# Editing an antibody Fv against the archaeal UPF0235 protein ANME2D_00529

Target sequence: MKDAVKQVRDGVILDLEISPGAKETDVSGYNPWRKRIEIRLSERAEKGRANDQLISFLSGLLNVSSRNIQIVAGLTSSRKSVKIIGVRAQEILKVLTER

Starting Fv: VH: QVQLVQSGAEVKKPGASVKVSCKASGYTTDHDSIHWVRQAPGQGLEWMGWINPKSGGTNYAQKVQGRVTMTADTSTSTAYMDLRSLRSDDTAVYYCAREDEFENEEVWGQGTTVTVSS VL: DIVMTQTPLSLSVTPGQPASISCKSSQSLVDFDGNTYLYWYLQKPGQPPQLLIYELSNRASGVPDRFSGSGSGTDFTLKISRVEAEDVGIYYCMQSIGQTSTFGQGTKVEIK

This is the structural model for those sequences.
Amino acid sequence: MKDAVKQVRDGVILDLEISPGAKETDVSGYNPWRKRIEIRLSERAEKGRANDQLISFLSGLLNVSSRNIQIVAGLTSSRKSVKIIGVRAQEILKVLTER
Amino acid sequence: QVQLVQSGAEVKKPGASVKVSCKASGYTTDHDSIHWVRQAPGQGLEWMGWINPKSGGTNYAQKVQGRVTMTADTSTSTAYMDLRSLRSDDTAVYYCAREDEFENEEVWGQGTTVTVSS
Amino acid sequence: DIVMTQTPLSLSVTPGQPASISCKSSQSLVDFDGNTYLYWYLQKPGQPPQLLIYELSNRASGVPDRFSGSGSGTDFTLKISRVEAEDVGIYYCMQSIGQTSTFGQGTKVEIK
């Protein structure tokens, strides 16, 4: 899981694999082959609905304002990178591993 | 290709404030941080802080904490550094720099000379 | 603040000869991910700084392969295998392991 979490100068970048249209929204696992955190979303991929739900989900999960969560790569792809401003990678890993 | 163009040189008296601008041209993103670095005459580089333009989040070097405000206007692709209560040892060239975390590249502005004298 | 200490502060090199610059940090620059957040910059006369090496040993785009970075968690070295006239300037190491950065004092490299 550490390979999906990169510390940068103003925050953390998460590498994600998104599965939209699922029954529930949750962190479903970690893909060690792709080095991506797997997230299921209940919203469909259309019209940015999945992206909006992803930001909202991460905001609640990580206790971070949604304004500090930015999709920085893969806006239209299931393989996304998300930047979280003003946090340390160890804080993020603690939350993700304690689920 | 991104370029950073900074505002022109400034001469200030002690106790005044200065606001330096840093405008990005070319392809830009508002999720890349803008860093401010200064260099006093004949001295080394001193990091002052960063701003994330989209979130408005900042972090300042302890030496300038309380006297500096960094802001950004994403509609004009311009970052600002406002330094207050100027002293003679604030005389320096002030640089802005943009880091691209995915391409591992940095672009620096040309520098802005700020002179603080009586 | 993490203190970055460079040696030497000045270096005079015969063209075509190697050069080596040392940088020491007051704390480890290795983070949880195993990466080392140590950077090298060159400031040529009259120019802004430019990135040479990021994350210990990776050359930035367009940087010649005569530049190499290496080191441990607190002791770092920039090597120039063959110094050229265009390599004149001041070299800085910089740490960026957290959300703050600090530079070393700089090493002036001249051609003799």
């Amino acid at each position: 899981m550490k390979d999906a979490v990169k510390q940068v100068r103003d925050g953390v970048i998460l590498d994600l694999e998104i599965s939209p249209g699922a029954k529930e929204t949750d962190v479903s696992g970690y893909n060690p082959w792709r080095k991506r955190i797997e997230i299921r979303l209940s919203e469909r991929a259309e019209k940015g609905r999945a992206n909006d739900q992803l930001i909202s989900f991460l905001s609640g999960l990580l206790n971070v304002s949604s304004r500090n969560i930015q999709i920085v790569a893969g806006l239209t792809s299931s393989r996304k990178s998300v930047k979280i401003i003003g946090v340390r990678a160890q804080e993020i890993l603690k939350v993700l591993t304690e689920r | 290709q991104v370029q950073l163009v900074q505002s022109g040189a400034e001469v200030k008296k002690p106790g005044a404030s200065v606001k330096v601008s840093c405008k990005a041209s070319g392809y830009t993103t508002d999720h890349d941080s803008i860093h401010w670095v200064r260099q006093a005459p004949g001295q080394g580089l001193e990091w002052m802080g960063w701003i994330n333009p989209k979130s408005g989040g900042t972090n300042y070097a302890q030496k300038v904490q309380g006297r500096v405000t960094m802001t950004a206007d994403t509609s004009t692709s311009t970052a600002y550094m406002d330094l207050r209560s100027l002293r003679s040892d604030d005389t320096a060239v002030y640089y802005c720099a943009r880091e691209d975390e995915f391409e591992n590249e940095e672009v620096w502005g040309q520098g802005t000379t700020v002179t603080v004298s009586s | 603040d993490i203190v970055m200490t460079q040696t030497p502060l000045s270096l005079s090199v015969t063209p075509g000869q190697p050069a080596s610059i040392s940088c020491k940090s007051s704390q480890s620059l290795v983070d949880f991910d195993g990466n080392t957040y140590l950077y090298w910059y060159l400031q040529k006369p009259g120019q802004p700084p430019q990135l040479l090496i990021y994350e210990l040993s990776n050359r930035a785009s367009g940087v010649p392969d005569r530049f190499s970075g290496s080191g441990s968690g607190t002791d770092f070295t920039l090597k120039i295998s063959r110094v050229e006239a265009e390599d004149v300037g001041i070299y800085y190491c910089m740490q960026s392991i957290g959300q703050t950065s600090t530079f070393g004092q700089g090493t002036k490299v001249e051609i003799k």

The site spans target strands bearing Lys6, Ile13, Val72, Lys83 and Ile85, the loops Val8–Gly11 and Gly86–Arg88, and nearby helical residues. Binder residues are marked HC (heavy chain) or LC (light chain) and numbered sequentially along each chain; unmarked residues are the target's. All structures are modelled, and all outcomes are predicted from them rather than measured.

## HC H31Y / LC G98F

Q: HC His31 rests against Val72 and hydrogen-bonds through its backbone to Lys83, while LC Gly98 grazes Val8, Arg9 and Arg88. What do larger, aromatic replacements do?

A: The pair is predicted to be harmless but no better, so the start remains the current lead. HC Tyr31 adds a hydrogen bond to the Val72 backbone, LC Phe98 meets Arg88, and LC Gln99 shifts from Gly86 to Arg9. Extra contacts need not mean a better design.

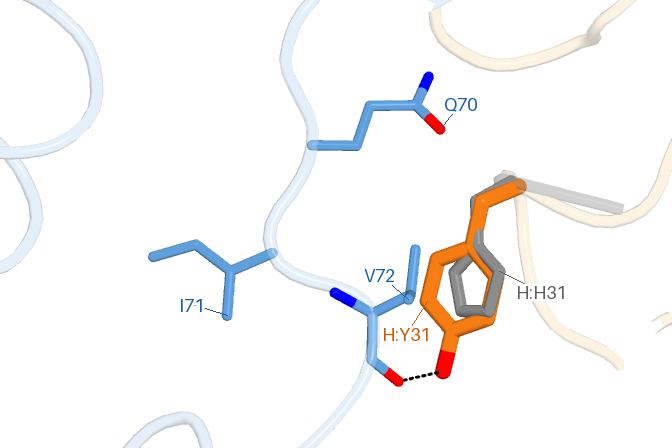
HC H31Y beside Gln70, Ile71 and Val72, with the old side chain gray, the new one orange and target residues blue. Dashes in these pictures mark polar contacts in a single prediction; the text counts only contacts that most of the models share.

## HC G56A / LC M94F

Q: HC Gly56 has no consistent target partner, and LC Met94 only brushes Arg9. How does added bulk fare?

A: The design underperforms in silico and is dropped. It yields no reliable pose, so contacts cannot explain why.

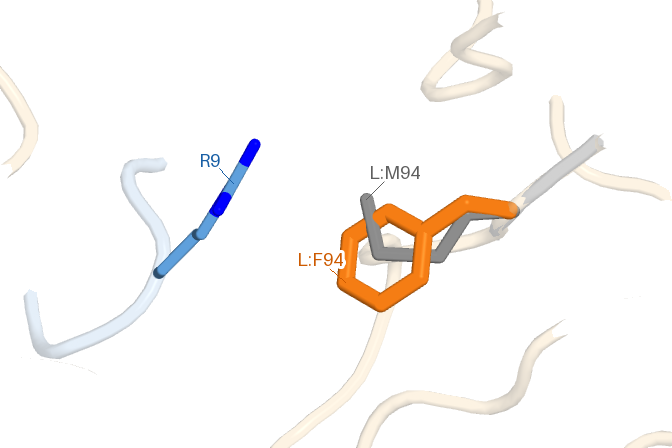
LC M94F near Arg9, overlaid on the lead's pose.

## HC E106D

Q: HC Glu106 forms a salt bridge with Arg9. What happens with a shorter acid?

A: The edit is predicted to be harmful, and glutamate stays. The binding geometry is uncertain, but since the charge is unchanged, lost reach toward Arg9 is a plausible cause.

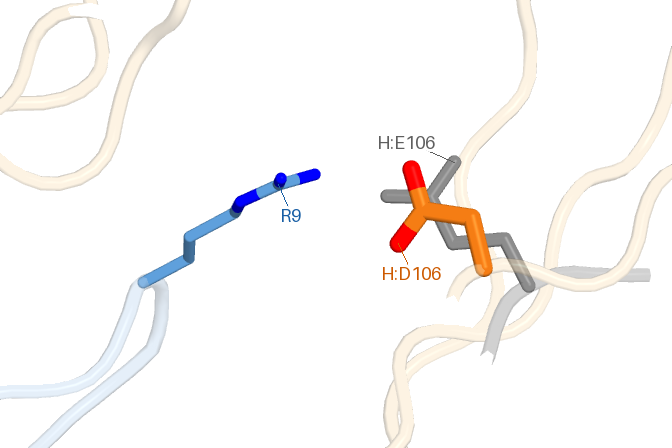
HC E106D beside Arg9.

## HC W50H/S55K

Q: HC Trp50 lies against Asp10 and Ile85 and hydrogen-bonds to the Arg9 backbone. The backbone of HC Ser55 bonds to Arg67. What do histidine and lysine do here?

A: They underperform in silico and are discarded. No dependable complex emerges. The smaller ring may cover less surface, or lysine may be repelled by Arg67.

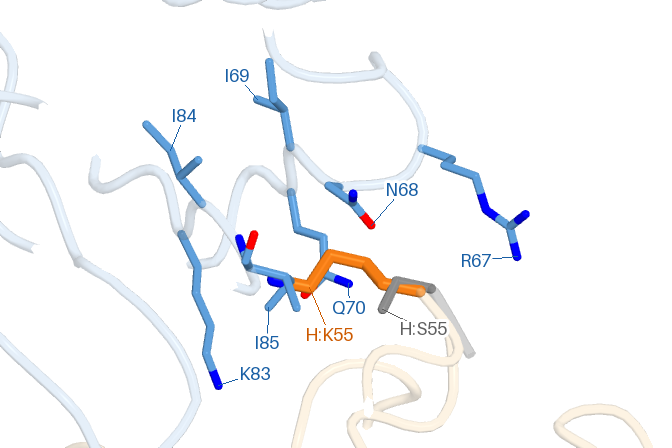
HC S55K near Arg67, Gln70 and Ile85, overlaid on the lead's pose.

## HC E99D / LC M94Y

Q: HC Glu99 lies along Arg9 in a salt bridge, and LC Met94 skims the same arginine. What follows from shortening one and enlarging the other?

A: The combination is predicted to be harmful, so the lead stands. Its pose is unresolved. Either a shorter acid or a crowding ring could disturb the fit around Arg9.

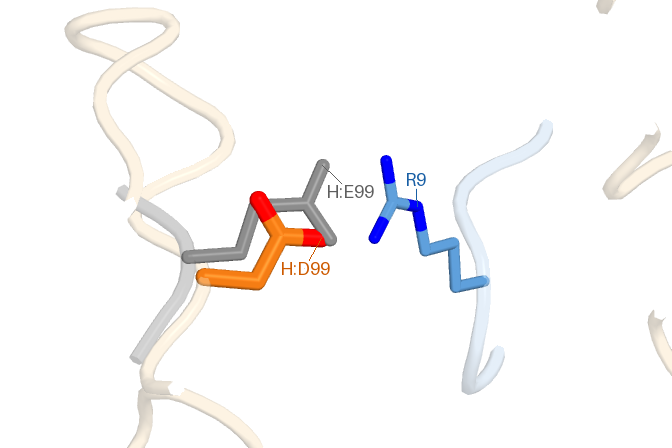
HC E99D beside Arg9.

## LC Q99L

Q: LC Gln99, in CDR-L3, contacts Gly86 and hydrogen-bonds to the Val87 backbone. How does nonpolar leucine compare?

A: It outperforms in silico by a wide margin, and this design becomes the current lead. LC Leu99 gives up the hydrogen bond but nestles against Asp10, Gly86 and Arg88. Filling the space between the two target loops probably outweighs the lost bond, as even charged residues offer carbon atoms for packing.

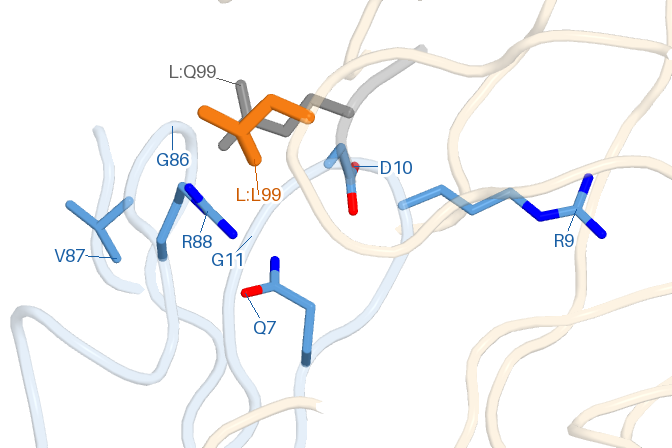
LC Q99L among Asp10, Gly86, Val87 and Arg88.

## LC Y37I/L99I

Q: LC Tyr37 leans on Gln7 and bonds to its backbone, while LC Leu99 contacts Asp10, Gly86 and Arg88. What if both become isoleucine?

A: The design underperforms badly in silico and is set aside. LC Ile37 makes no lasting contact, and LC Ile99 only grazes the loops. The salt bridge from LC Glu55 to Lys6 also goes, as does the contact of HC Phe102 with Ser81. The missing hydroxyl, isoleucine's different branching, or both may be responsible.

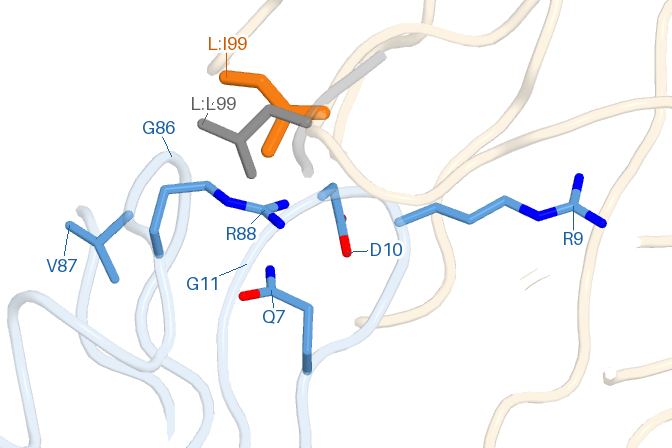
LC L99I among Arg9, Asp10, Gly86 and Arg88.

## HC W50K / LC L99E

Q: HC Trp50 and LC Leu99 both press on Asp10, and on Ile85 and Gly86 respectively. How do charged replacements fare?

A: They are predicted to be very harmful, and neither is kept. The Fv cannot be placed with confidence. Both positions may need nonpolar bulk, and glutamate could also repel Asp10.

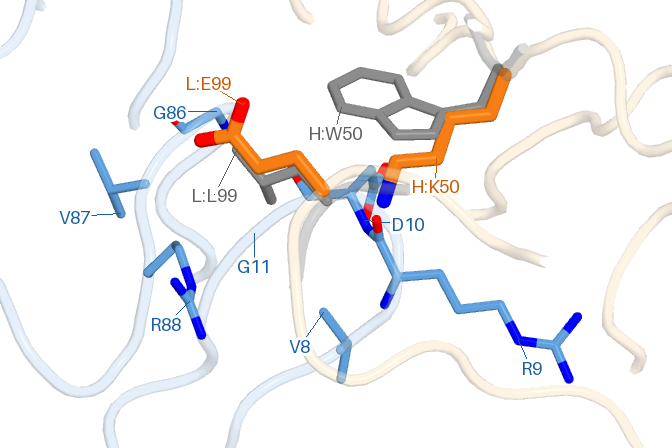
LC L99E and HC W50K near Arg9, Asp10 and Arg88, overlaid on the lead's pose.

## HC E106Q / LC S96E

Q: HC Glu106 pairs with the charge of Arg9, which LC Ser96 also touches. What happens when the acid moves between chains?

A: In silico, the design greatly underperforms the current lead, which stays. LC Glu96 forms a salt bridge with Arg9, while HC Gln106 hardly reaches it. Arg9 gains hydrogen bonds with HC His35 and LC Ser101 but loses one with LC Tyr41. These contacts do not readily explain the drop; perhaps the relocated charge is costly to bury.

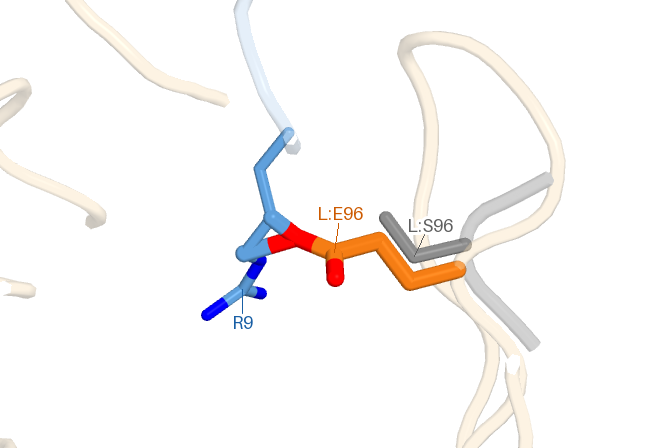
LC S96E beside Arg9.

## HC F102W / LC F32Q

Q: HC Phe102 sits on Ile13, Val72, Ala73 and Ser81, and LC Phe32 on Gln90. What comes of replacing both rings?

A: The change is predicted to be neutral, leaving the lead in place. HC Trp102 retains only Ser81, and LC Gln32 still meets Gln90. New contacts form elsewhere with Lys2, Lys6 and Gln7, but HC Trp50 loses its hydrogen bond and LC Glu55 its salt bridge. Gains and losses may cancel.

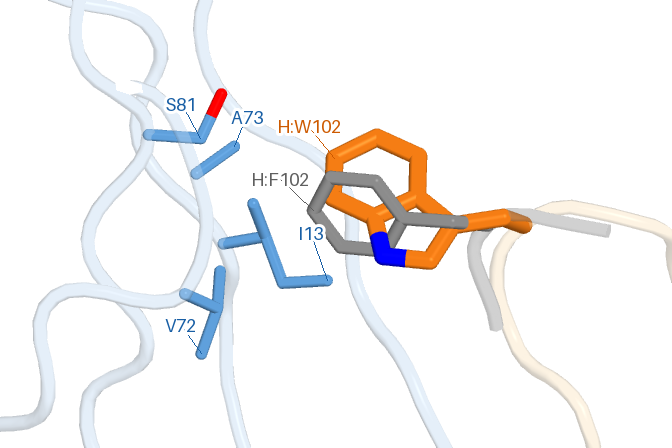
HC F102W beside Ile13, Val72, Ala73 and Ser81.

## HC W50H

Q: HC Trp50 bonds to the Arg9 backbone and covers Asp10 and Ile85. What does histidine do on its own?

A: This edit is predicted to be strongly harmful and is rejected. No trustworthy pose results. Histidine can donate a hydrogen bond, so the size and reach of tryptophan's ring are probably what matter.

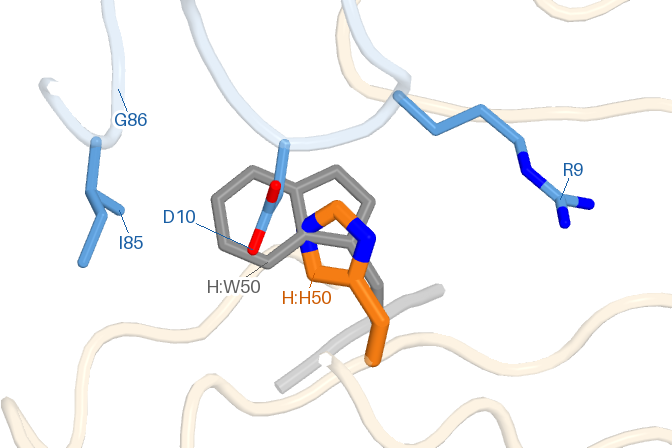
HC W50H beside Arg9, Asp10, Ile85 and Gly86.

## HC W50K/S55W

Q: HC Trp50 spans Asp10 and Ile85, while HC Ser55 now only skims Arg67, Asn68, Gln70 and Ile85. What if the first becomes lysine and the second tryptophan?

A: The design underperforms severely in silico and is not retained. Its pose is uncertain, but a tryptophan elsewhere in CDR-H2 apparently cannot stand in for HC Trp50.

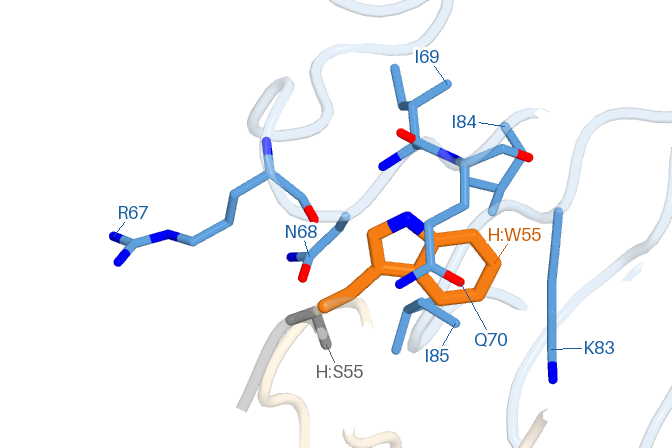
HC S55W near Arg67, Asn68, Gln70 and Ile85, overlaid on the lead's pose.

## HC D32H/K54G

Q: HC Asp32 has no stable target contact, and HC Lys54 rests on Gln70. What is the effect of replacing both charged residues?

A: The pair is predicted to be helpful and joins LC Q99L in the current lead. HC His32 still lacks a partner, and HC Gly54 scarcely meets Gln70, so contacts do not explain the gain. Removing a lysine near a basic target surface might help, but neither edit is tested alone.

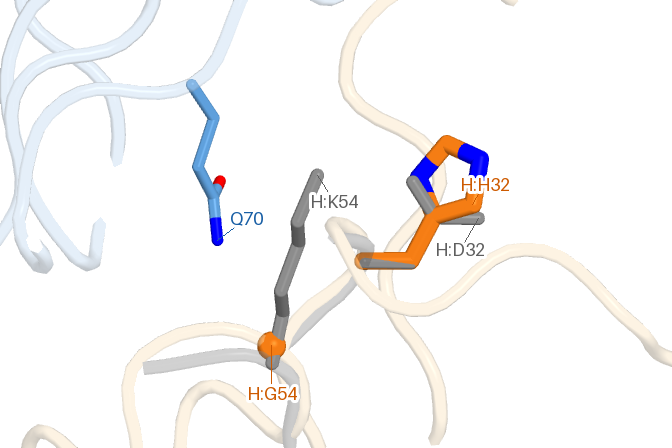
HC K54G and HC D32H shown with Gln70.

## HC S33H/W50N

Q: HC Ser33 touches Asp10, and HC Trp50 engages Arg9, Asp10 and Ile85. How do histidine and asparagine compare?

A: They underperform heavily in silico, so the lead is unchanged. There is no convincing pose. Losing tryptophan could suffice, although histidine may also crowd Asp10.

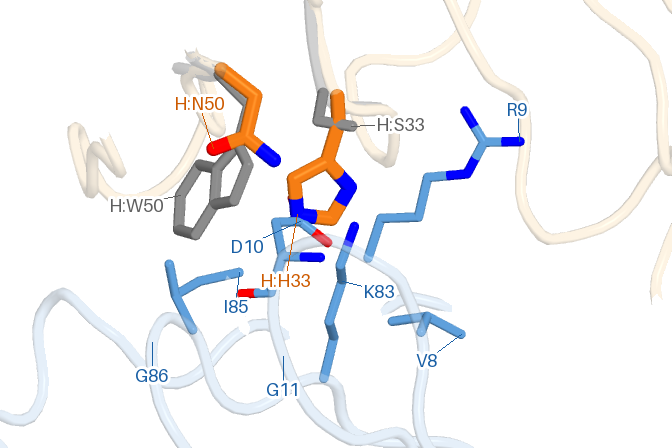
HC W50N and HC S33H near Arg9, Asp10 and Ile85, overlaid on the lead's pose.

## LC D33N/N35I

Q: In CDR-L1, LC Asp33 lightly brushes Lys2 and Gln7, and LC Asn35 has no regular partner. What do asparagine and isoleucine change?

A: The design outperforms in silico and becomes the current lead. LC Asn33 lies against Lys2 and hydrogen-bonds to the backbones of Lys2 and Val5. LC Ile35 contacts Lys6, and LC Tyr37 recovers a bond to the Gln7 backbone that the previous lead lacks. Both edits may contribute: an amide can donate hydrogen bonds where aspartate cannot, and isoleucine suits lysine's hydrocarbon stem.

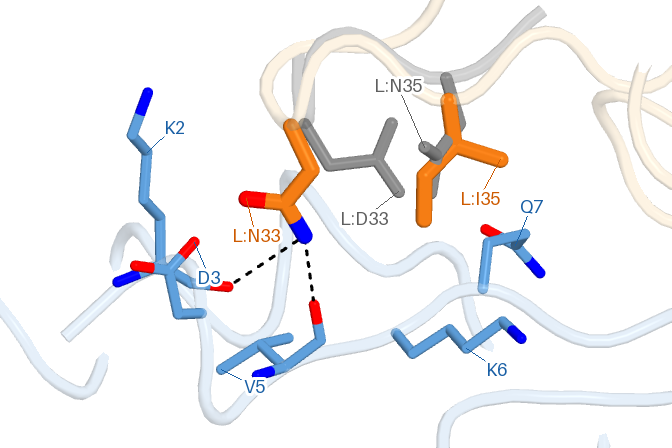
LC D33N/N35I beside Lys2, Val5, Lys6 and Gln7.

## The resulting design

The best design overall carries HC D32H/K54G and LC D33N/N35I/Q99L. It far outperforms the start in silico, and its interface is predicted with confidence.

Final Fv: VH: QVQLVQSGAEVKKPGASVKVSCKASGYTTDHHSIHWVRQAPGQGLEWMGWINPGSGGTNYAQKVQGRVTMTADTSTSTAYMDLRSLRSDDTAVYYCAREDEFENEEVWGQGTTVTVSS VL: DIVMTQTPLSLSVTPGQPASISCKSSQSLVDFNGITYLYWYLQKPGQPPQLLIYELSNRASGVPDRFSGSGSGTDFTLKISRVEAEDVGIYYCMQSIGLTSTFGQGTKVEIK

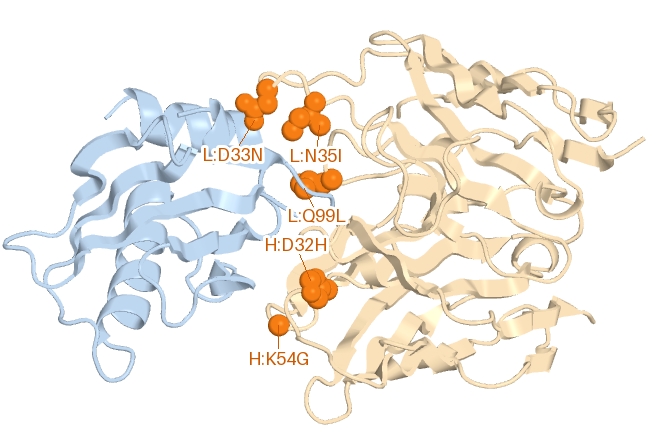
The whole final complex, with the target pale blue, the binder pale orange and side chains that differ from the start as orange spheres.

## What this target wants

The predictions favor enclosing Arg9 with two long acids, HC Glu99 and HC Glu106, supported by HC His35, LC Tyr41 and LC Ser96. Beside them, they favor the large ring of HC Trp50 over Asp10 and Ile85, and nonpolar LC Leu99 between Asp10 and Gly86–Arg88.

Along Lys2–Gln7, the preferred design offers hydrogen-bond donors to the target backbone (LC Asn33 and LC Tyr37) and meets Lys6 with nonpolar LC Ile35 and acidic LC Glu55. HC His32 and HC Gly54 are favored as a pair, for unclear reasons. HC positions 31 and 102 and LC positions 32 and 98 tolerate the replacements tried.

The predictions argue against replacing HC Trp50 and against shortening or relocating the acids around Arg9. Aromatics at LC 94, isoleucine at LC 37, and isoleucine or glutamate at LC 99 also look unfavorable, though that evidence comes only from paired edits.